User: The target is a Brix domain-containing protein from the TACK group, possibly a single domain of it: MTILITTSRRTNQRTRRLAKELSWVIPFSIKINRGHMSLDDLRRLMYVKGFSKLIIITSRRGNPCTINFLYPSLKKFEYFLTLEIVGLKLQVDSKTHTILNEIQLRYIGGDKRIFEKLKTFIGEYLYDPLRKNGIKGYLSIREGEGHTILQFEDMDGEPIYPLLKVVLMRNELWC

The starting nanobody is: QVQLQESGGGLVQPGGSLRLSCAASGTIIRDNVMGWYRQAPGKERELVASILDDDLAKYAESVEGRFTISRDNVKNTLYLQMNSLKPEDTAMYYCRDLDSDSWGQGTQVTVSS

Backbone model:
């Protein structure tokens, strides 16, 4: 089933770039520009085009802020997981351009709740043989200092970006 | 420049209701991530409710089922409907535009018999 990746309507170049790079490294995902589309417009597009899952990335002060994992229902979207982004490195920052057509999710450390929810939402193993120029890799969940690291890697264990440092969204602060 | 003006606070008995308003200028709130925060004396400011987009809202556990965030895009105004108020809801309530990180001056809500 295909994941749609987009941003909030008010957004910026770096947030749109994160959405695009995520679409390169998550098989069966597609990034679209949000434009002026409402959530109802998105839900209808998803129904017509066969998308079953939505990722929305928000911003604050020109930087990515939260990543929201959502399921469509009859009349609205329902939150499944919200992560606060506390650190980020993009392919553009490292001057790389990598596409993954096959990933295995694996837990090495960090917040187990994040791993279990990502496994449910994305899948533990994904392979899209039709994705051109893609290679095989991992999405590794690792422990960081006060956060969890979402790290894509190639088969040799070398980093593939984006790399995300995240926490479960806290009730007391928002970014 | 973004300006936010809260109103609708006051003194209310436990179990009562209030509706807070936040009139915005200098931005079109329809496109923004907006939120309500509160701060009780001696405590840190905390998120009460946020509205990410149209009908996508998130609430603090302590207010879920009792409070409703909404907005009127014609009036460019954010609302917080507060029902079944409790003494622990007593606080200064602030409107925030998360995209610009702008805050209002706040409106006091006091829940007391």
């Amino acid at each position: 089933m295909t994941i749609l990746i987009t941003t909030s309507r008010r957004t910026n170049q770096r947030t749109r770039r994160l959405a695009k790079e995520l679409s390169w490294v998550i098989p069966f995902s597609i990034k679209i520009n949000r434009g002026h589309m409402s959530l109802d417009d998105l839900r209808r597009l998803m129904y017509v085009k066969g998308f079953s899952k939505l990722i929305i990335i928000t911003s604050r002060r020109g930087n990515p802020c939260t990543i929201n994992f959502l399921y469509p229902s009859l009349k609205k979207f329902e939150y499944f997981l919200t992560l606060e982004i506390v650190g980020l490195k993009l392919q553009v920052d490292s001057k790389t351009h990598t596409i993954l057509n096959e990933i295995q999710l694996r837990y090495i450390g960090g917040d187990k709740r994040i791993f279990e929810k990502l496994k449910t939402f994305i899948g533990e193993y994904l392979y899209d043989p039709l994705r051109k120029n893609g290679i095989k890799g991992y999405l590794s969940i690792r422990e960081g200092e006060g956060h969890t690291i979402l790290q894509f890697e190639d088969m040799d264990g070398e980093p593939i970006y984006p790399l995300l440092k995240v926490v479960l969204m806290r009730n007391e602060l928002w970014c | 420049q973004v300006q936010l003006q809260e109103s609708g606070g006051g003194l209310v008995q436990p179990g009562g209701s209030l509706r807070l308003s936040c009139a915005a200028s200098g931005t079109i709130i329809r496109d923004n991530v907006m939120g309500w925060y509160r701060q009780a004396p001696g405590k840190e400011r905390e998120l009460v409710a946020s509205i990410l987009d149209d009908d996508l809202a998130k609430y603090a556990e302590s207010v879920e089922g009792r409070f409703t965030i909404s907005r009127d895009n014609v009036k460019n105004t954010l609302y917080l409907q507060m029902n079944s108020l409790k003494p622990e809801d007593t606080a200064m309530y602030y409107c925030r535009d998360l995209d610009s990180d702008s805050w209002g001056q706040g409106t006091q809500v006091t829940v007391s018999s």

Where does it sit?

Model: All structures and binding effects here are computed, not measured. Numbering runs sequentially along each chain, without an antibody scheme. The nanobody's CDR1 meets the target's loop arginines R9 and R10. CDR2 reaches target R9 and R34, the helical L39, and a strand surface including T58, L70 and Y79. CDR3 lies by target R10, R60 and R61.

User: The first candidate is D101->Q, in CDR3. How does it fare?

Model: It is predicted to bind far more weakly. Binder D101 forms salt bridges with target R60 and R61, which neutral glutamine cannot do. No reliable pose emerges, and the lost charge is the likely cause.

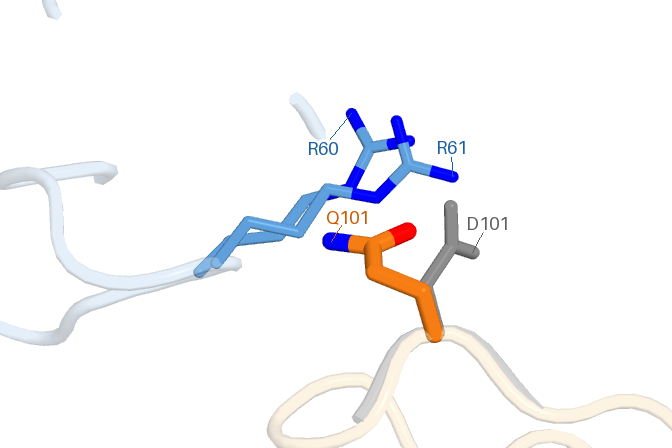
D101->Q on the earlier pose, near target R60 and R61, with the old side chain gray, the new orange and target residues blue. In every panel, a dashed line is a polar contact in that particular model; some don't hold up in repeat predictions, and the text doesn't count them.

User: What about D54->N + L98->F, in CDR2 and CDR3?

Model: The pair ranks far worse. Binder D54 loses the charge that pairs with target R9, while L98, which only grazes target R60, gains bulk. The candidate has no dependable placement, and either substitution could be responsible.

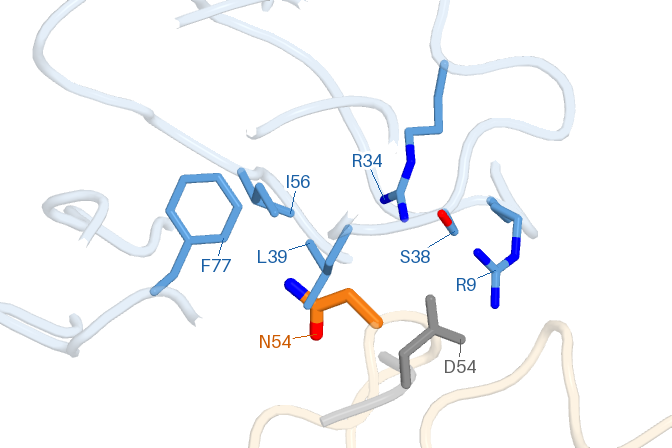
D54->N on the earlier pose, near target R9, R34 and L39.

User: And D99->E, in CDR3?

Model: It is expected to be a stronger binder and becomes the incumbent. Aspartate only rests against target R10. Glutamate keeps that contact and, probably through its extra reach, hydrogen-bonds to target S59 and the backbone of G62. Its own backbone bonds to that of target R61. Elsewhere, binder Y37, L47 and L98 gain packing.

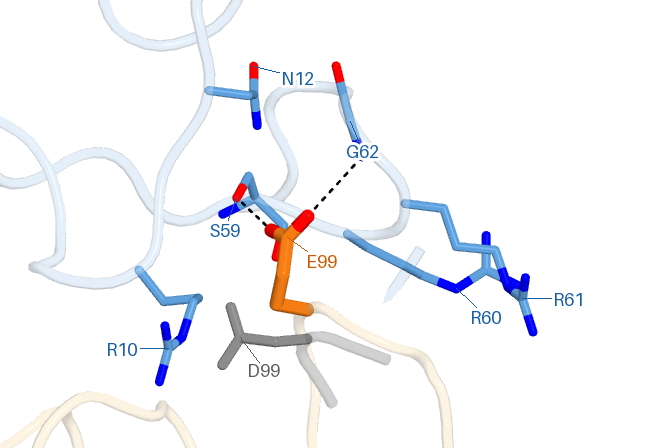
D99->E among target R10, S59, R61 and G62.

User: How does L52->V + D101->H compare?

Model: It underperforms badly in silico, with no credible pose. Binder L52 in CDR2, lightly touching target L39, I56, T58 and Y79, is shortened, and histidine removes the charge facing target R60 and R61. That echoes the glutamine result, though valine may contribute.

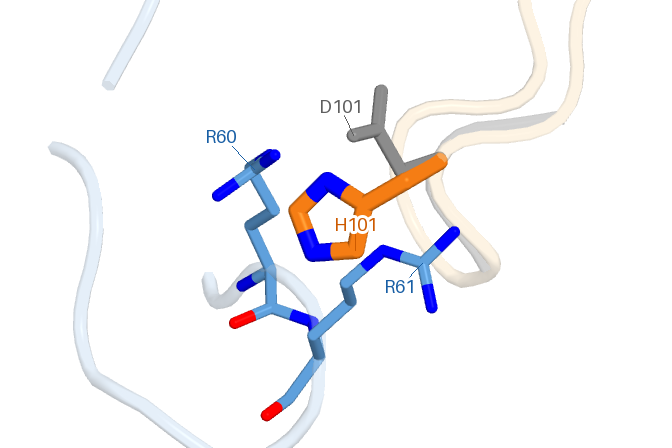
D101->H on the earlier pose, beside target R60 and R61.

User: What happens with N32->D + E99->D?

Model: Together they are predicted to destabilize the complex greatly. In CDR1, binder D32 turns a hydrogen bond with target R10 into a salt bridge. But D99 gives up the bonds to target S59, R61 and G62, and neighboring L98 leaves target R60 and C65. Those losses may outweigh the new bridge, although this candidate cannot separate the effects.

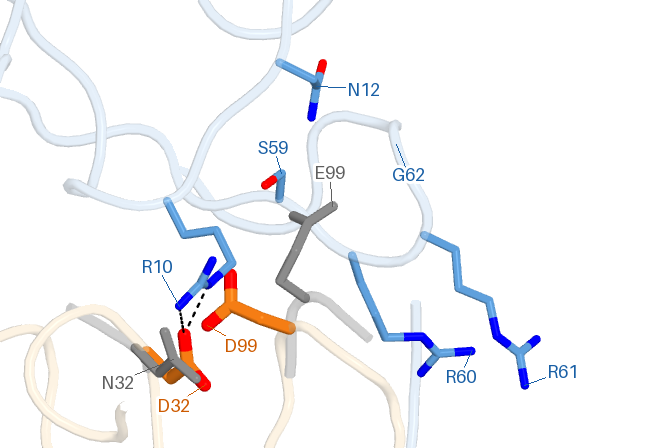
N32->D + E99->D, with target R10, S59, R61 and G62.

User: And I28->T + K58->R?

Model: This candidate ranks better and takes over as the incumbent. In CDR1, binder I28 hardly meets target R10, whereas T28 bonds to it through the backbone. In CDR2, K58 lies against target Y79; the broader arginine also covers T82 and M169 and hydrogen-bonds to T82. Both gain contacts, so the credit cannot be divided.

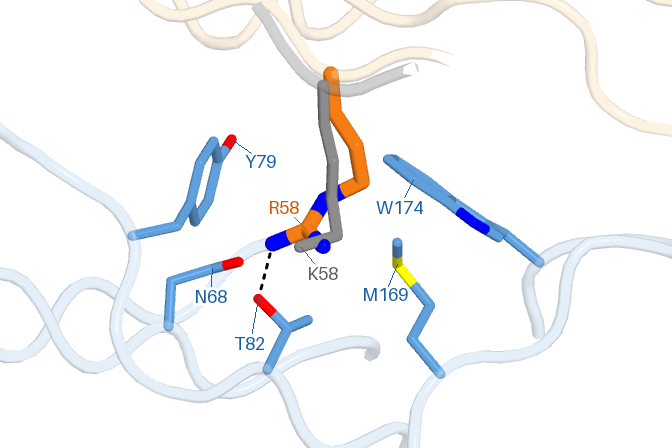
K58->R beside target Y79, T82 and M169.

User: What does D31->N do in CDR1?

Model: It is predicted to bind much more weakly. Binder D31 forms salt bridges with target R9 and R10; asparagine merely leans on R10. The pose shifts, and binder T28 and R30 lose their backbone bonds to those arginines. Since the shape barely changes, the charge probably anchors this loop.

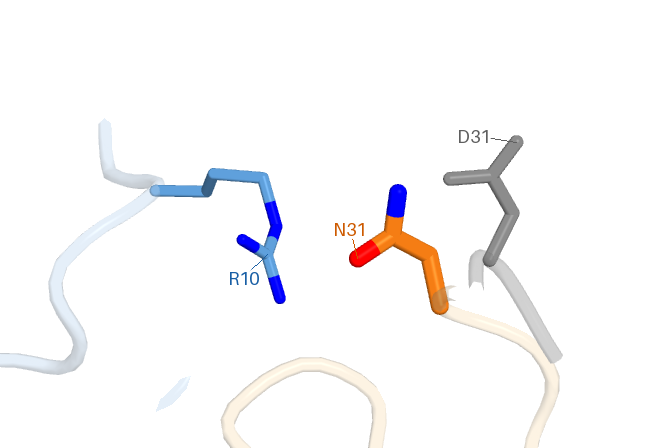
D31->N near target R10, with the old binder overlaid on the new pose.

User: What about E99->D alone?

Model: It ranks far worse. Aspartate retains the contact with target R10 and the backbone bond to R61, but loses the bonds to S59 and G62. With charge unchanged, length appears decisive, and this reversal could account for the earlier result with N32->D.

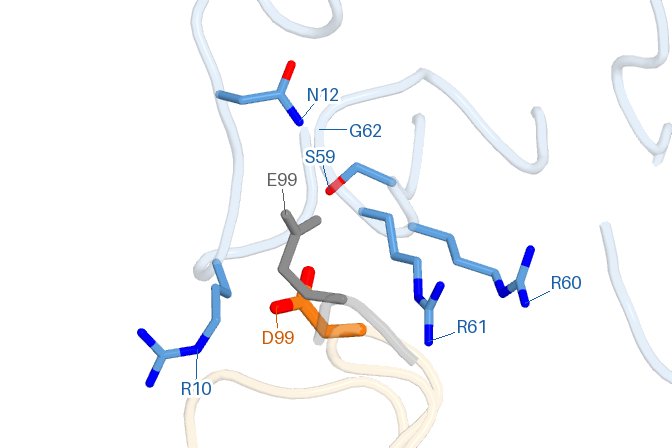
E99->D among target R10, S59, R61 and G62.

User: And L52->E?

Model: A much weaker binder is expected, and its position on the target is unresolved. Binder L52 nestles against target I56. Burying a carboxylate on that hydrophobic spot is probably costly, despite the arginines around the site.

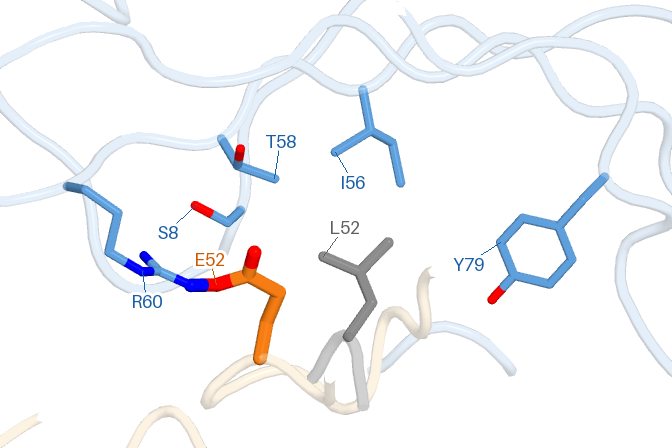
L52->E on the earlier pose, near target I56, T58 and Y79.

User: How about R30->Q + D53->Q, in CDR1 and CDR2?

Model: They underperform by a wide margin in silico. Binder R30 has a backbone bond to target R9 despite their like charges; Q30 makes no lasting contact. Q53 trades the salt bridge with target R34 for hydrogen bonds to S8 and the backbone of R10 and S59. The pose moves, and binder D31 loses its bridge to target R9. Neither substitution can be singled out.

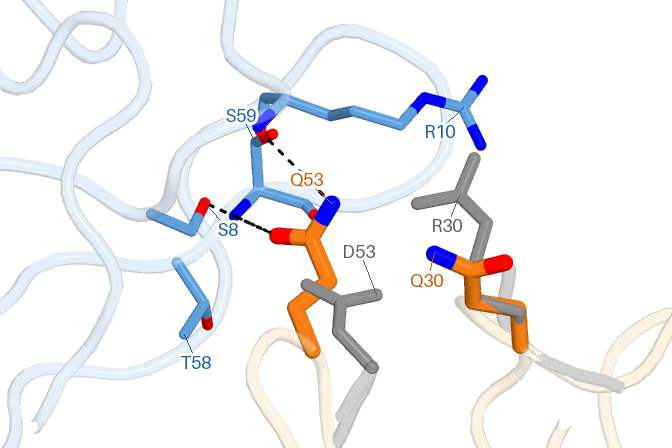
R30->Q + D53->Q near target S8, R10, T58 and S59, with the old binder overlaid on the new pose.

User: What does L56->S do in CDR2?

Model: It is predicted to destabilize the complex severely, leaving no trustworthy pose. Binder L56 fills a hydrophobic patch of target L39, L70, F77 and Y79. Small, polar serine presumably leaves that patch uncovered.

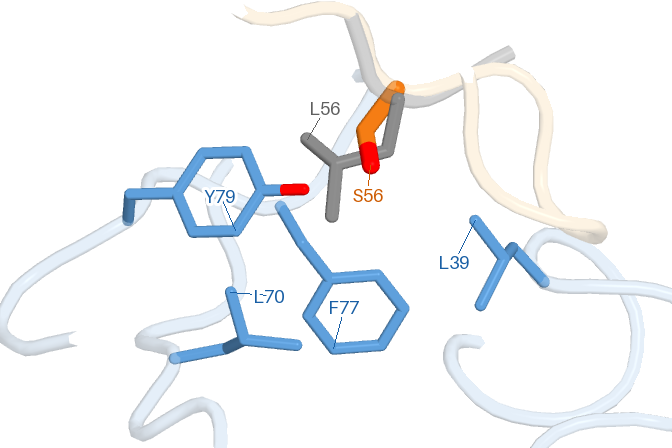
L56->S on the earlier pose, facing target L39, L70, F77 and Y79.

User: And D55->V + L56->T?

Model: This ranks far worse, again without a settled pose. Binder D55 only brushes target L39, while threonine is shorter and more polar than the leucine it replaces. That fits the serine result, but valine's share is unknown.

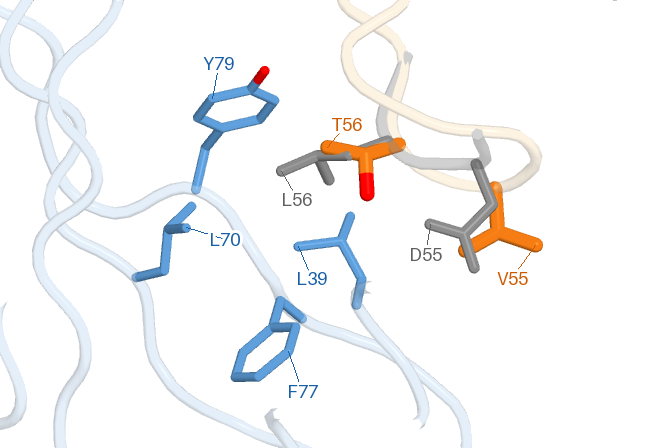
D55->V + L56->T on the earlier pose, by target L39, L70, F77 and Y79.

User: What about N32->D alone?

Model: It is predicted to bind more tightly and becomes the incumbent. Binder D32 replaces asparagine's hydrogen bond to target R10 with packing and a salt bridge, this time with E99 in place. The charge pairs rearrange: binder D31 loses its bridge to R10, and D53 takes over from D54 at target R9. Another acid seems to suit this basic loop.

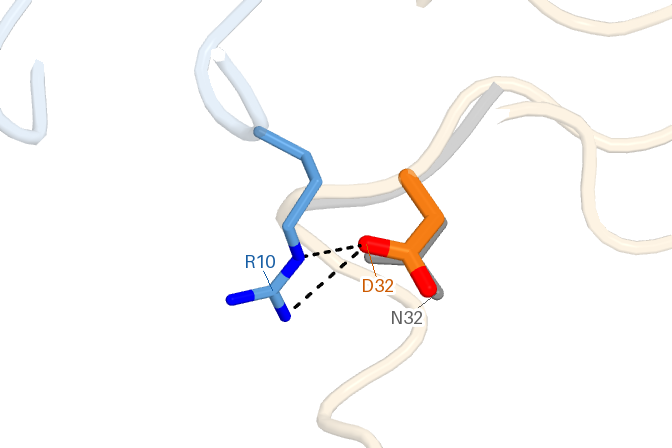
N32->D beside target R10.

User: How does D31->F + D32->V do?

Model: It is expected to be a far weaker binder. The hydrophobic side chains still touch target R9 and R10, but their salt bridges vanish, as do the hydrogen bonds from binder T27 and T28 to R10. Packing apparently cannot replace charge pairing here.

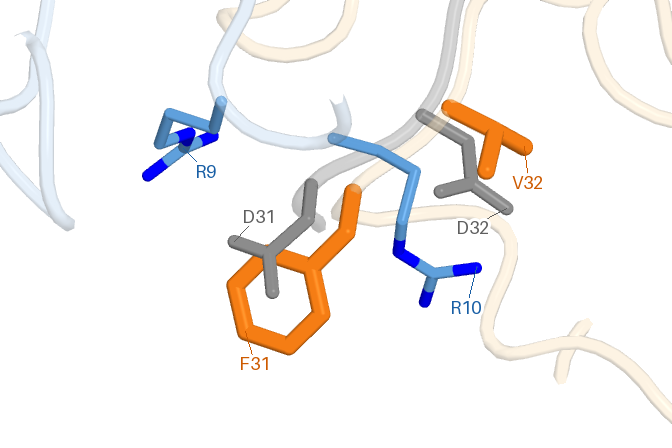
D31->F + D32->V against target R9 and R10.

User: And R30->K + A57->V?

Model: The pair ranks about the same, so the incumbent stays. Binder K30 keeps the backbone bond to target R9. It loses arginine's packing there and its bond to the backbone of target H36, but also the like-charge encounter, so these may cancel. In CDR2, V57 skims target Y79 just as alanine does.

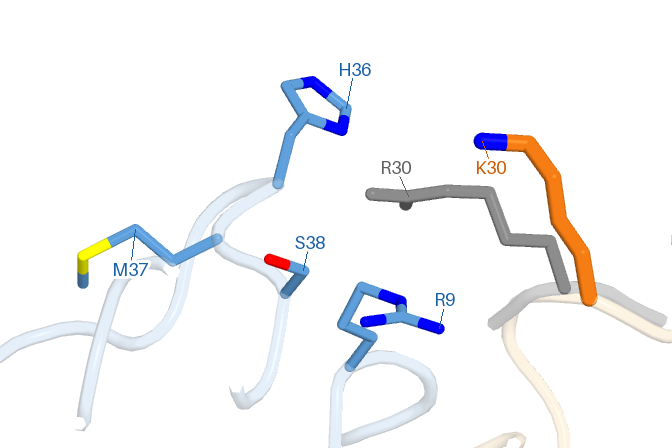
R30->K near target R9 and H36.

User: What does G35->W do in CDR1?

Model: It underperforms in silico. Binder G35 has no persistent target contact, and tryptophan scarcely reaches target C65. Meanwhile binder S50 loses contact with target W174, and R30 with H36. The bulk may disturb its neighbors while adding little.

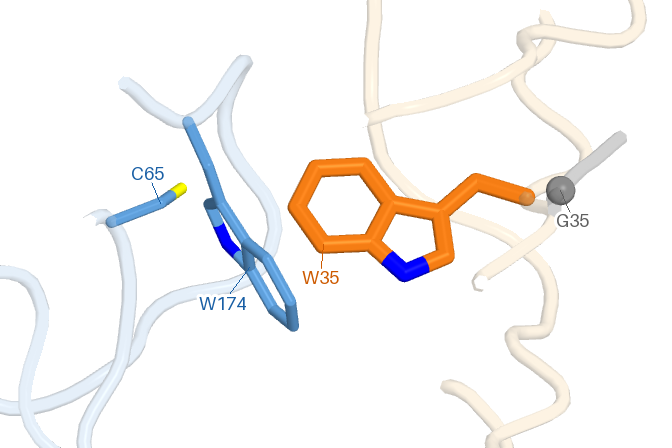
G35->W near target C65 and W174.

User: And T27->A, also in CDR1?

Model: It is predicted to bind more weakly. Binder T27 hydrogen-bonds to target R10, while alanine, lacking the hydroxyl, makes no stable contact. Binder R30 also loses its packing on target R9 and its bond to H36, suggesting that threonine helps seat the loop.

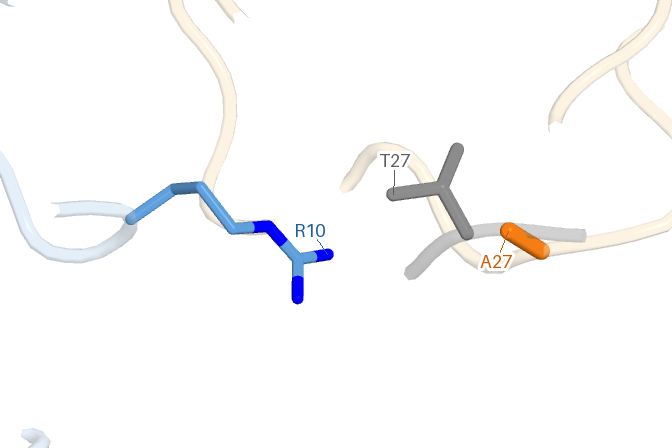
T27->A near target R10.

User: Which design is best overall, and what does this target want?

Model: The best carries I28->T + N32->D + K58->R + D99->E and ranks far better than the start, with a confidently predicted interface: QVQLQESGGGLVQPGGSLRLSCAASGTTIRDDVMGWYRQAPGKERELVASILDDDLARYAESVEGRFTISRDNVKNTLYLQMNSLKPEDTAMYYCRDLESDSWGQGTQVTVSS

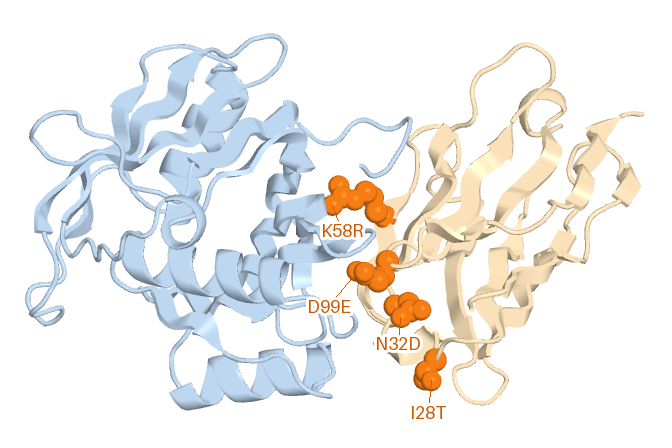
The final complex, with the target pale blue, the binder pale orange and side chains that differ from the start as orange spheres.

The predictions favor acids facing the target's arginines: binder D31 and D32 at R9 and R10, and D101 at R60 and R61. Binder D53 pairs with target R9 and R34, though it is never changed alone. Position 99 favors glutamate, long enough to reach target S59 and G62.

Between these charged regions they favor hydrophobic side chains, with binder L56 on target L39, L70, F77 and Y79, and L52 on I56 and T58. At the edges, binder T27 supplies a useful hydrogen bond, T28 and R58 help as a pair, and K30 with V57 is tolerated.

The changes to avoid, on these predictions, are neutralizing binder D31 or D101, shortening E99, putting a charge at 52 or a small polar residue at 56, and crowding position 35 with tryptophan.